# A helical minibinder against a Chitinophaga HMA domain-containing protein

The target is an HMA domain-containing protein from Chitinophaga.

Target sequence: MYNVRLNYSLLFLCLFFFNACAEDHASLRKSIHSLDADMLSTGTYVIIPNQGCEGCISQAEAFVKKNITKDNIRYVFTRIQSTKLLKIKLGNDIMSSRKILLDTANTIEYPDKKNDIYPMIVTVSDHKVSRITYQSPTTGGLTELLNDK

Starting binder: MRRRERRRIRRMIYRLYSEIIRVLPESGLENDPEIRRLLRRLERAMRRLERMPPPSDQEEERMLEEMLQIIEDILEEIEEELERQRRRRRRRR

A model of the two together, with the target as the first chain:
């Protein structure tokens, strides 16, 4: 009887594990919601790391400045080394926007660690993460964001 | 402080230095005497880190803390200048 009860525990653990895989991005959604109490039900979050691909990050910072007036896009800065420097680069008006979210507790975890050096574009539909793309030397996630209405 | 943490802080310092150099012209402070003084102190500390013999672990930790303080002082000066510029623009309106 011991082995039977152990097998049921392993079966329940496997079912729980499969459910977690079906909700691959639930932890990312929860991290975004912890930073943005009025989280978009449908829209886009651009996650911008402080370290990694310098050109990609600079492109994302420029994108923020150009597109801050768009209501369906919000920005999460993560792994911040200096909020003063970020404020200097973006300017006080942009930094005061409700669309700017500062992940000071480093709660954002990239689904794939190899991509954590790139800005990450997170599409939300009906309160769920529906798509993740990146701005990298080989992918144009920010450009695609503007082309997709 | 562990060696892995010191390496991480060293990389952060060089990155912050690079960012400061990039934003200084935009703030108009690239020739400011106080900024120049702070940059020379920071650059001397950066060169000392690369000199032989290398610093001990404790000496390196003290140097990294000093460099972070210098970076903070530079960023504070830049922030204060940008606020002064904003106040001038508001008065002209």
């Amino acid at each position: 009887m011991y082995n039977v009860r152990l097998n049921y525990s392993l079966l329940f653990l496997c079912l729980f594990f499969f459910n977690a895989c079906a909700e691959d991005h639930a932890s990312l959604r929860k991290s975004i919601h912890s930073l943005d109490a009025d989280m978009l039900s449908t829209g886009t979050y651009v996650i911008i790391p402080n370290q990694g691909c310098e050109g990609c990050i600079s492109q994302a910072e420029a994108f923020v400045k150009k597109n801050i007036t768009k209501d369906n896009i919000r920005y999460v800065f993560t792994r911040i080394q200096s909020t003063k420097l970020l404020k200097i680069k973006l300017g006080n008006d942009i930094m005061s926007s409700r669309k700017i979210l500062l992940d000071t507790a480093n709660t954002i975890e990239y689904p794939d660690k190899k991509n954590d050096i790139y800005p990450m574009i997170v599409t939300v539909s009906d309160h769920k993460v529906s798509r993740i793309t990146y701005q990298s030397p080989t992918t144009g996630g920010l450009t695609e964001l503007l082309n997709d209405k | 402080m562990r060696r892995r943490e010191r390496r991480r802080i060293r990389r952060m310092i060089y990155r912050l230095y690079s960012e400061i150099i990039r934003v200084l012209p935009e703030s108009g402070l690239e020739n400011d005497p106080e900024i120049r003084r702070l940059l020379r102190r920071l650059e001397r500390a950066m060169r000392r880190l690369e000199r032989m013999p290398p610093p001990s672990d404790q000496e390196e930790e003290r140097m990294l803390e000093e460099m972070l303080q210098i970076i903070e002082d530079i960023l504070e000066e830049i922030e204060e200048e940008l606020e002064r510029q904003r106040r001038r623009r508001r008065r002209r309106r």

All structures and changes in binding described here are computed predictions, not measurements.

## Helix 1 beside the target's glutamines

In round 1, the Arg15→Ala + Leu16→Met variant seems, by prediction, to bind more strongly than the starting binder. Arg15 on helix 1 donates a hydrogen bond to the backbone of target Asn50 and rests against target Gln51, whereas alanine only grazes target Gln51 and Gln81. Met16, like leucine, lightly touches target Gln81, Ser82 and Leu85. The contacts do not explain the gain, and neither replacement can be credited alone. This variant becomes the template, the best design so far, on which further replacements are made.

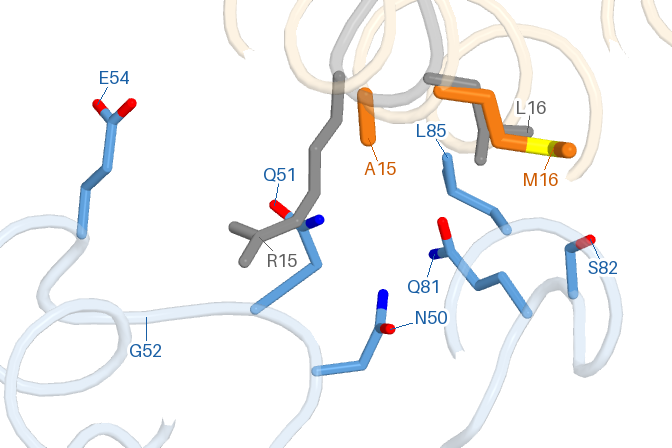
Arg15→Ala + Leu16→Met near target Asn50, Gln51, Gln81 and Leu85, with old side chains gray, new ones orange and target residues blue. Only one of the repeated predictions is pictured each time, with dashes for its possible hydrogen bonds; the text follows the consensus of the predictions, so the two can differ.

## Around the target helix from Lys84 to Lys89

Round 2, Glu76→Ile + Ile78→Leu + Glu79→Arg, is likely very detrimental to predicted binding relative to the template. On the template's helix 3, Glu76 lies near target Lys84, Glu79 forms a salt bridge with it, and Ile78 and Glu79 lean on target Ile88. The variant has no reliable placement on the target. Removing two acids and adding a positive charge beside a lysine is a plausible cause.

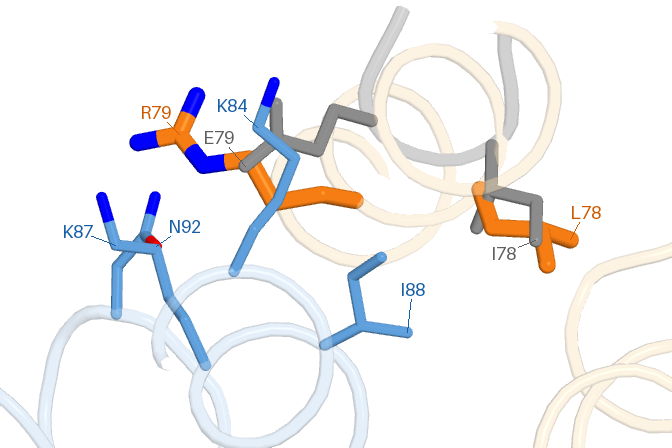
Glu79→Arg and Ile78→Leu near target Lys84, Lys87 and Ile88, overlaid on the template's pose.

According to the modelling, Met12→Leu + Glu79→Asp + Leu82→Ala in round 3 likely diminishes binding greatly. Met12 ordinarily sits against target Gln81 and Leu82 brushes target Ile88, but the variant's position is uncertain. Aspartate keeps the charge of Glu79, yet may be too short to reach both target Lys84 and Ile88.

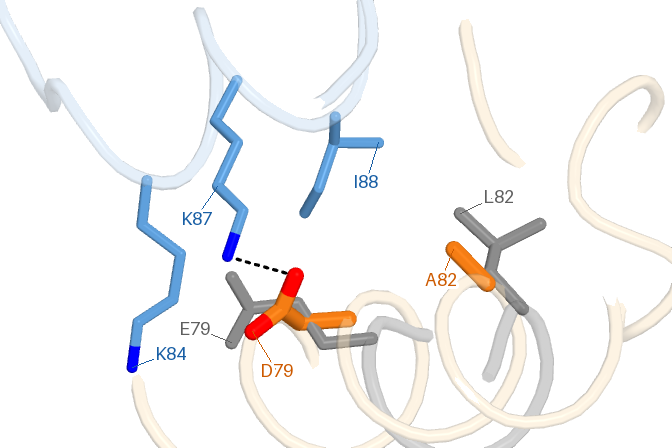
Glu79→Asp and Leu82→Ala beside target Lys84, Lys87 and Ile88.

Round 4 tests Arg22→Phe, which is predicted to underperform the template. Arg22 on helix 1 skims target Glu54, Ser58 and Glu61; phenylalanine retains only the touch on Ser58. A positive side chain probably suits this acidic edge better than an aromatic ring, even without close contact.

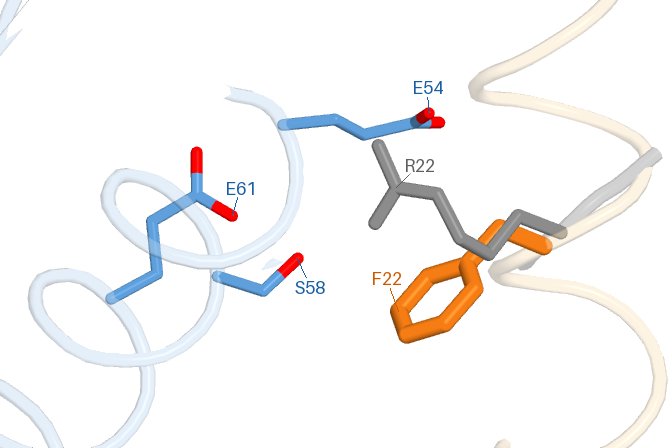
Arg22→Phe facing target Glu54, Ser58 and Glu61.

Between the template and round 5's Glu19→Lys + Leu75→Val + Ile78→Ala, the better predicted binder is the template, by far. Its Glu19 rests on target Leu85 and pairs with target Lys89, while Leu75 nestles among target Lys84, Leu85 and Ile88, the last also met by Ile78. No dependable complex emerges for the variant, which both reverses a paired charge and shrinks two hydrophobic side chains.

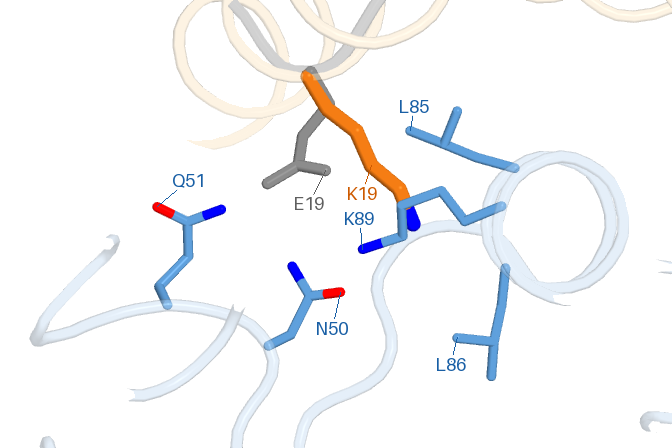
Glu19→Lys near target Leu85 and Lys89, overlaid on the template's pose.

In round 6, Glu19→Thr + Leu75→Met appears to bind much less strongly than the template, with no clear docking arrangement predicted. Threonine cannot form the salt bridge to target Lys89, and flexible methionine may fit against target Leu85 and Ile88 less snugly than branched leucine. Either could be responsible.

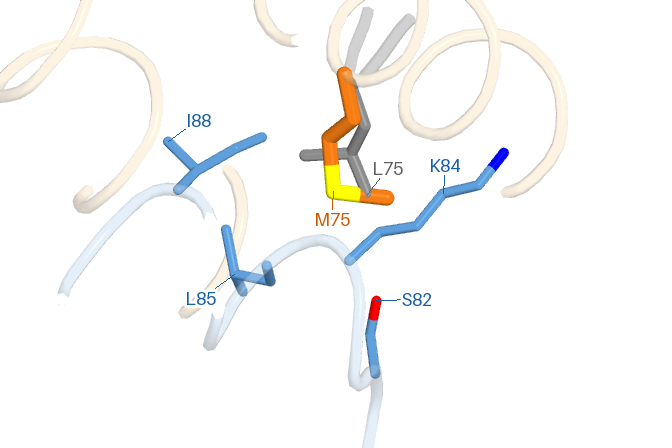
Leu75→Met beside target Lys84, Leu85 and Ile88.

Round 7, Glu19→Ile + Glu72→Gln, is expected to be strongly detrimental to binding. The template's Glu19 pairs with target Lys89 and its Glu72 with target Lys84. The variant neutralizes both acids and cannot be placed with confidence, suggesting that a hydrophobic side chain and an amide do not stand in for these charges.

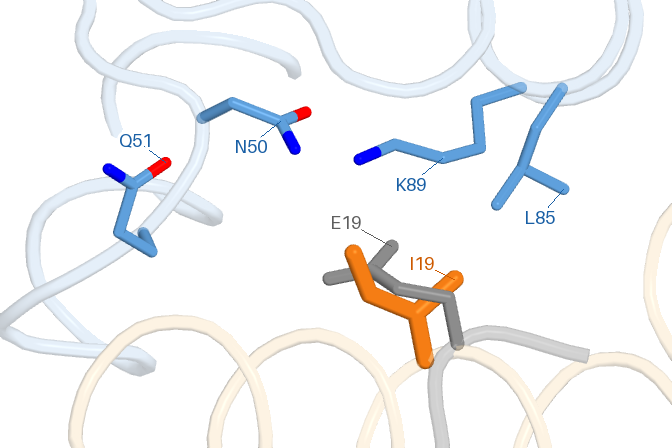
Glu19→Ile beside target Gln51, Leu85 and Lys89.

The calculations suggest that Glu72→Leu + Leu75→Lys, in round 8, sharply diminishes binding. The binding geometry becomes uncertain. Leucine removes an acidic partner of target Lys84, while lysine would bring like charge next to it and into the nonpolar patch of target Leu85 and Ile88.

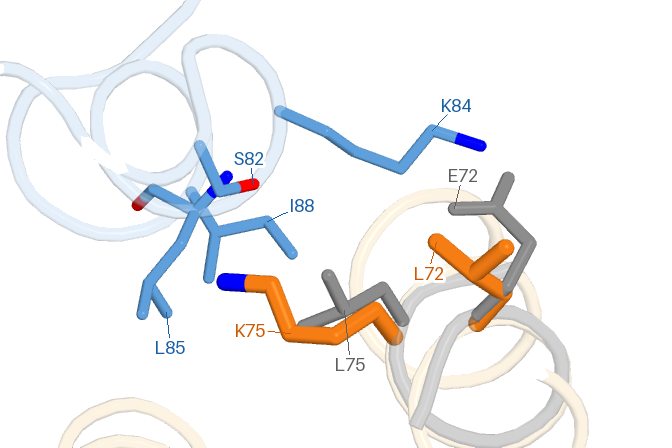
Leu75→Lys and Glu72→Leu near target Lys84, Leu85 and Ile88, overlaid on the template's pose.

Round 9 combines Met12→Phe + Glu19→Arg + Glu72→Leu and falls far short of the template in predicted binding. Again no trustworthy complex results. The acids paired with target Lys84 and Lys89 are gone, and arginine may repel the latter; any effect of the ring near target Gln81 cannot be separated out.

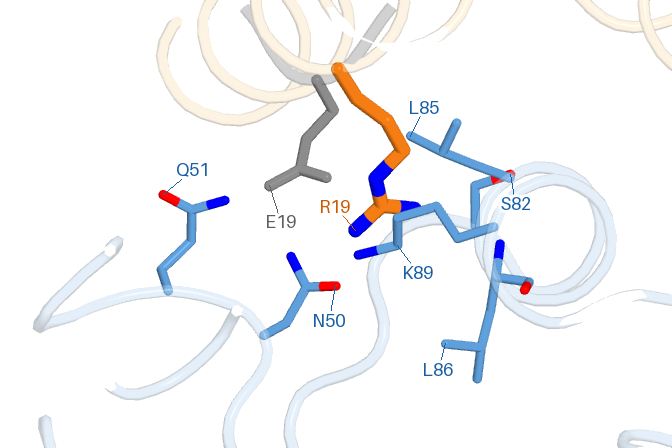
Glu19→Arg near target Leu85 and Lys89, overlaid on the template's pose.

## The middle of helix 1 and the adjoining helix

Of the template and round 10's Ile20→Leu + Arg22→Gln, the template is predicted to bind far better. Leu20 grazes target Leu85 just as isoleucine does. Gln22 keeps a light touch on target Glu54 but leaves target Ser58 and Glu61, and the binder's Glu79 loses its packing against target Ile88. Losing the charge at 22 may matter, as with phenylalanine, but these modest changes hardly explain so large a drop.

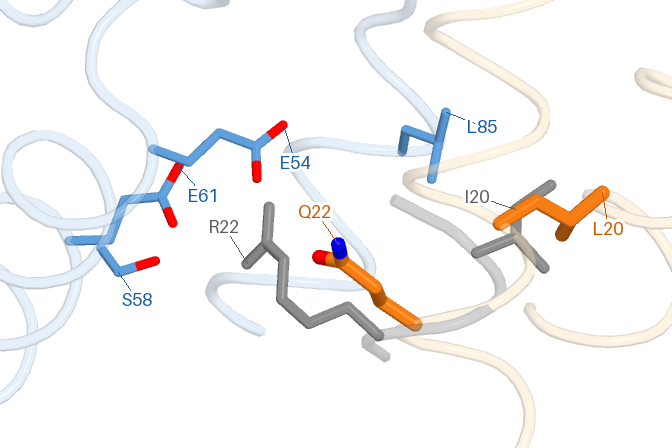
Arg22→Gln and Ile20→Leu with target Glu54, Ser58, Glu61 and Leu85.

In round 11, the Glu19→Asp variant seems, by prediction, to bind more strongly than the template. Aspartate preserves the salt bridge with target Lys89 and the contact with target Leu85, and now also packs against the lysine. The binder's Met16 settles onto target Leu85 as well. One methylene fewer may let the surfaces sit closer without sacrificing the charge pair. This variant becomes the template.

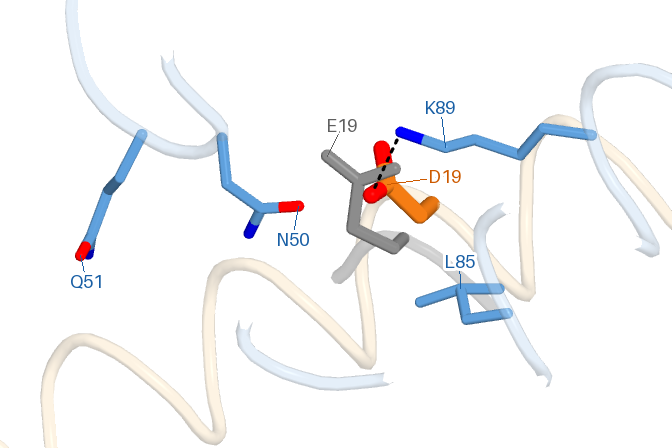
Glu19→Asp beside target Leu85 and Lys89.

Round 12, Glu26→Ala + Glu79→Gln + Leu82→His, is likely detrimental to predicted binding. Ala26 gives up a faint contact with target Lys65. Gln79 still lies against target Lys84 but loses the salt bridge and the contact with target Ile88. His82 meets that isoleucine more fully than leucine does, apparently without making up for the losses.

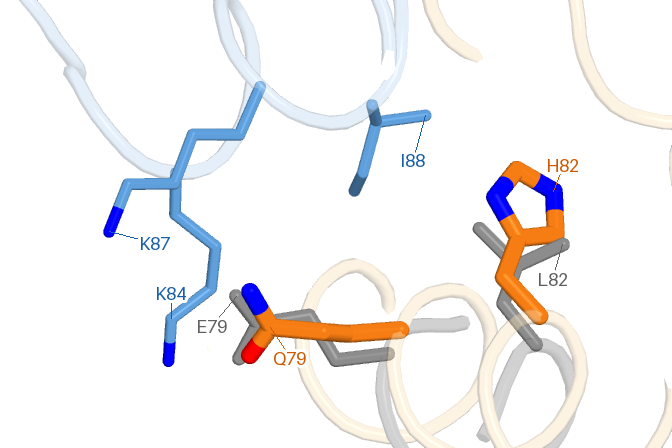
Glu79→Gln and Leu82→His beside target Lys84, Lys87 and Ile88.

By the modelling, Asp19→Trp in round 13 likely reduces binding severely. A small acid fitted against target Leu85 and Lys89 gives way to a bulky, neutral ring, and the binder has no well-defined position. This single replacement shows that position 19 is sensitive, though not whether size or charge matters more.

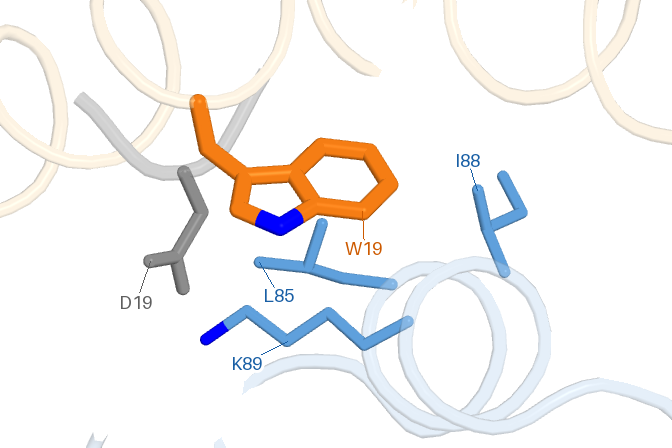
Asp19→Trp beside target Leu85, Ile88 and Lys89.

Round 14, Ala15→Asn + Ile20→Tyr, is predicted to underperform the template by a wide margin. In this template Ala15 lies against target Gln51, and Ile20 just reaches target Leu85. Both new side chains are larger and more polar, so crowding or poor burial may explain why no convincing complex forms.

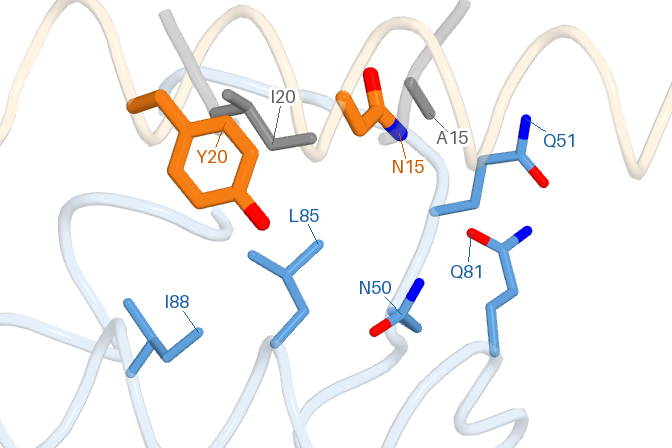
Ala15→Asn + Ile20→Tyr near target Gln51, Gln81 and Leu85, overlaid on the template's pose.

## The margins of the interface

Between the template and round 15's Arg86→Lys, neither is clearly the better predicted binder. Both side chains, late in helix 3, are positive and only brush target Asn92, so little changes. The template stays.

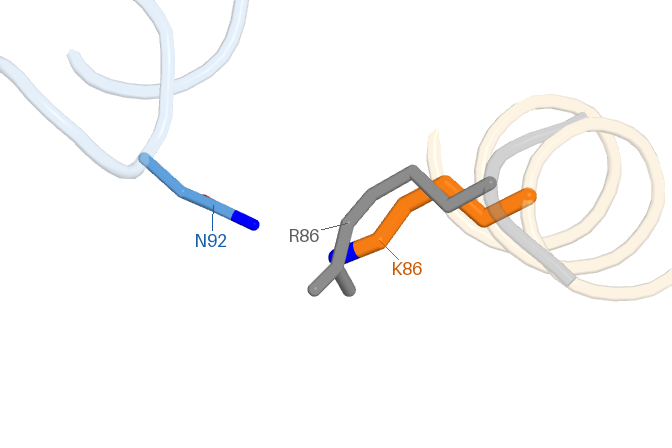
Arg86→Lys near target Asn92.

In round 16, Arg90→Ala + Arg91→Gly appears in the prediction to bind about as strongly as the template, which is retained. These positions near the binder's C terminus make no lasting target contact before or after, and their charges seem dispensable.

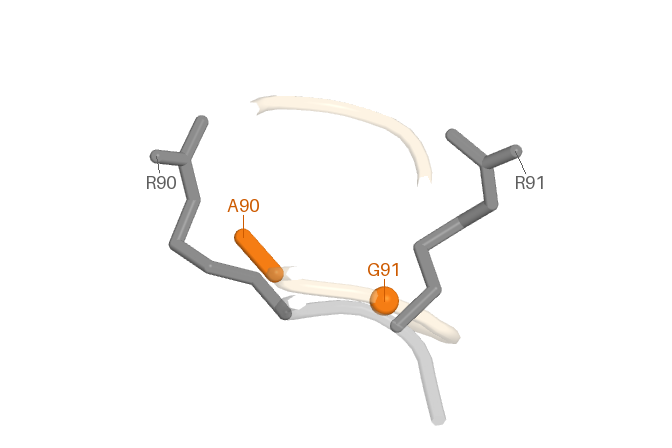
Arg90→Ala + Arg91→Gly, with no target residue close enough to be drawn.

Round 17, Met12→Ala + Glu59→Ala + Glu76→Asp, is likely beneficial for predicted binding. Ala12 keeps methionine's contact with target Gln81, and Asp76 keeps the salt bridge that Glu76 makes with target Lys84 in this template. Position 59 stays clear of the target. Shorter side chains may make the same contacts with less flexibility to surrender, but no replacement is isolated. All three enter the template.

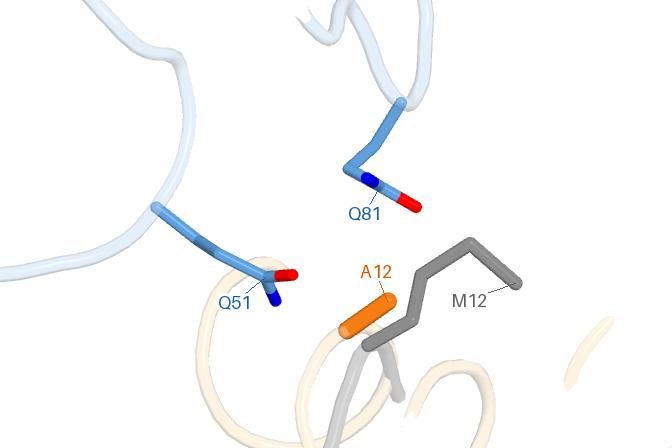
Met12→Ala beside target Gln51 and Gln81.

The calculations indicate that Arg2→Ser + Ala15→Arg + Leu64→Met, in round 18, greatly diminishes binding. The template's Arg2 and Leu64 have no steady hold on the target, while Ala15 lightly touches target Gln51. The variant cannot be positioned reliably. Restored bulk at 15 is a suspect, consistent with rounds 1 and 14, although the starting binder accommodates arginine there and the other replacements could affect the fold.

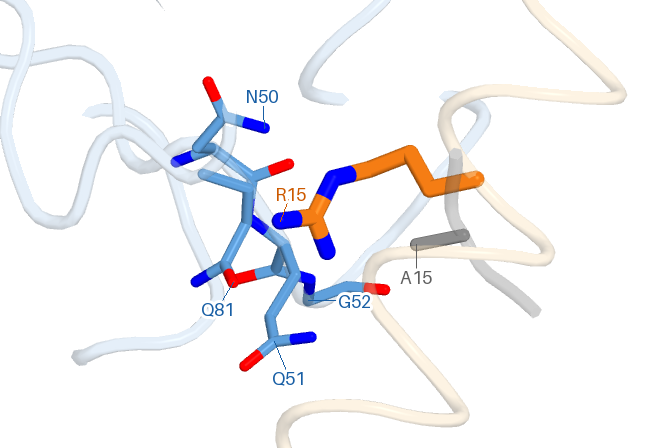
Ala15→Arg near target Asn50, Gln51 and Gln81, overlaid on the template's pose.

## What the target asks of a binder

The best design is the round 17 template, carrying Met12→Ala + Arg15→Ala + Leu16→Met + Glu19→Asp + Glu59→Ala + Glu76→Asp. It is predicted to bind far better than the starting binder, with a confidently modelled interface.

Final binder: MRRRERRRIRRAIYAMYSDIIRVLPESGLENDPEIRRLLRRLERAMRRLERMPPPSDQAEERMLEEMLQIIEDILDEIEEELERQRRRRRRRR

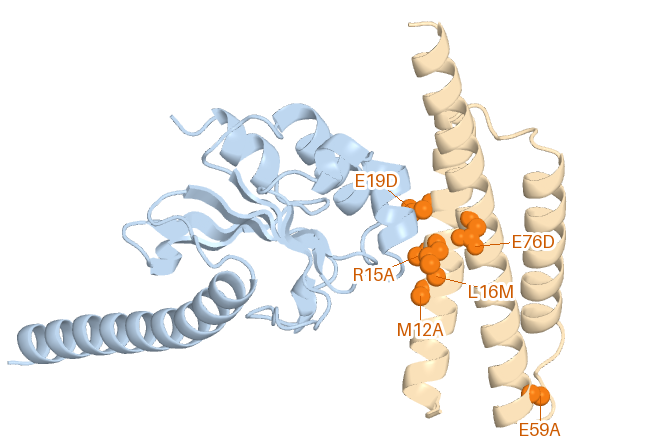
The whole final complex, with the target pale blue, the binder pale orange and side chains that differ from the start as orange spheres.

The predictions favor a hydrophobic center flanked by acids. The binder's Met16, Val23, Leu75 and Ile78 cover target Leu85 and Ile88. Asp19 pairs with target Lys89, and its advantage over glutamate is the only gain traced to a single replacement. Glu72 and Asp76 pair with target Lys84, while Glu79 lies against both that lysine and target Ile88.

At the edges, the predictions favor arginine at binder position 22, which in the final complex forms a salt bridge with target Glu54, also hydrogen-bonded by the binder's Ser18. Small residues at 12 and 15 appear to suit target Gln81 and Gln51, though that evidence comes from combined replacements. Positions 86, 90 and 91 tolerate the changes tried.

The predictions disfavor bulk at 19, loss of the positive charge at 22, and combinations that neutralize or reverse the acids facing the target's lysines or disturb Leu75 and Ile78.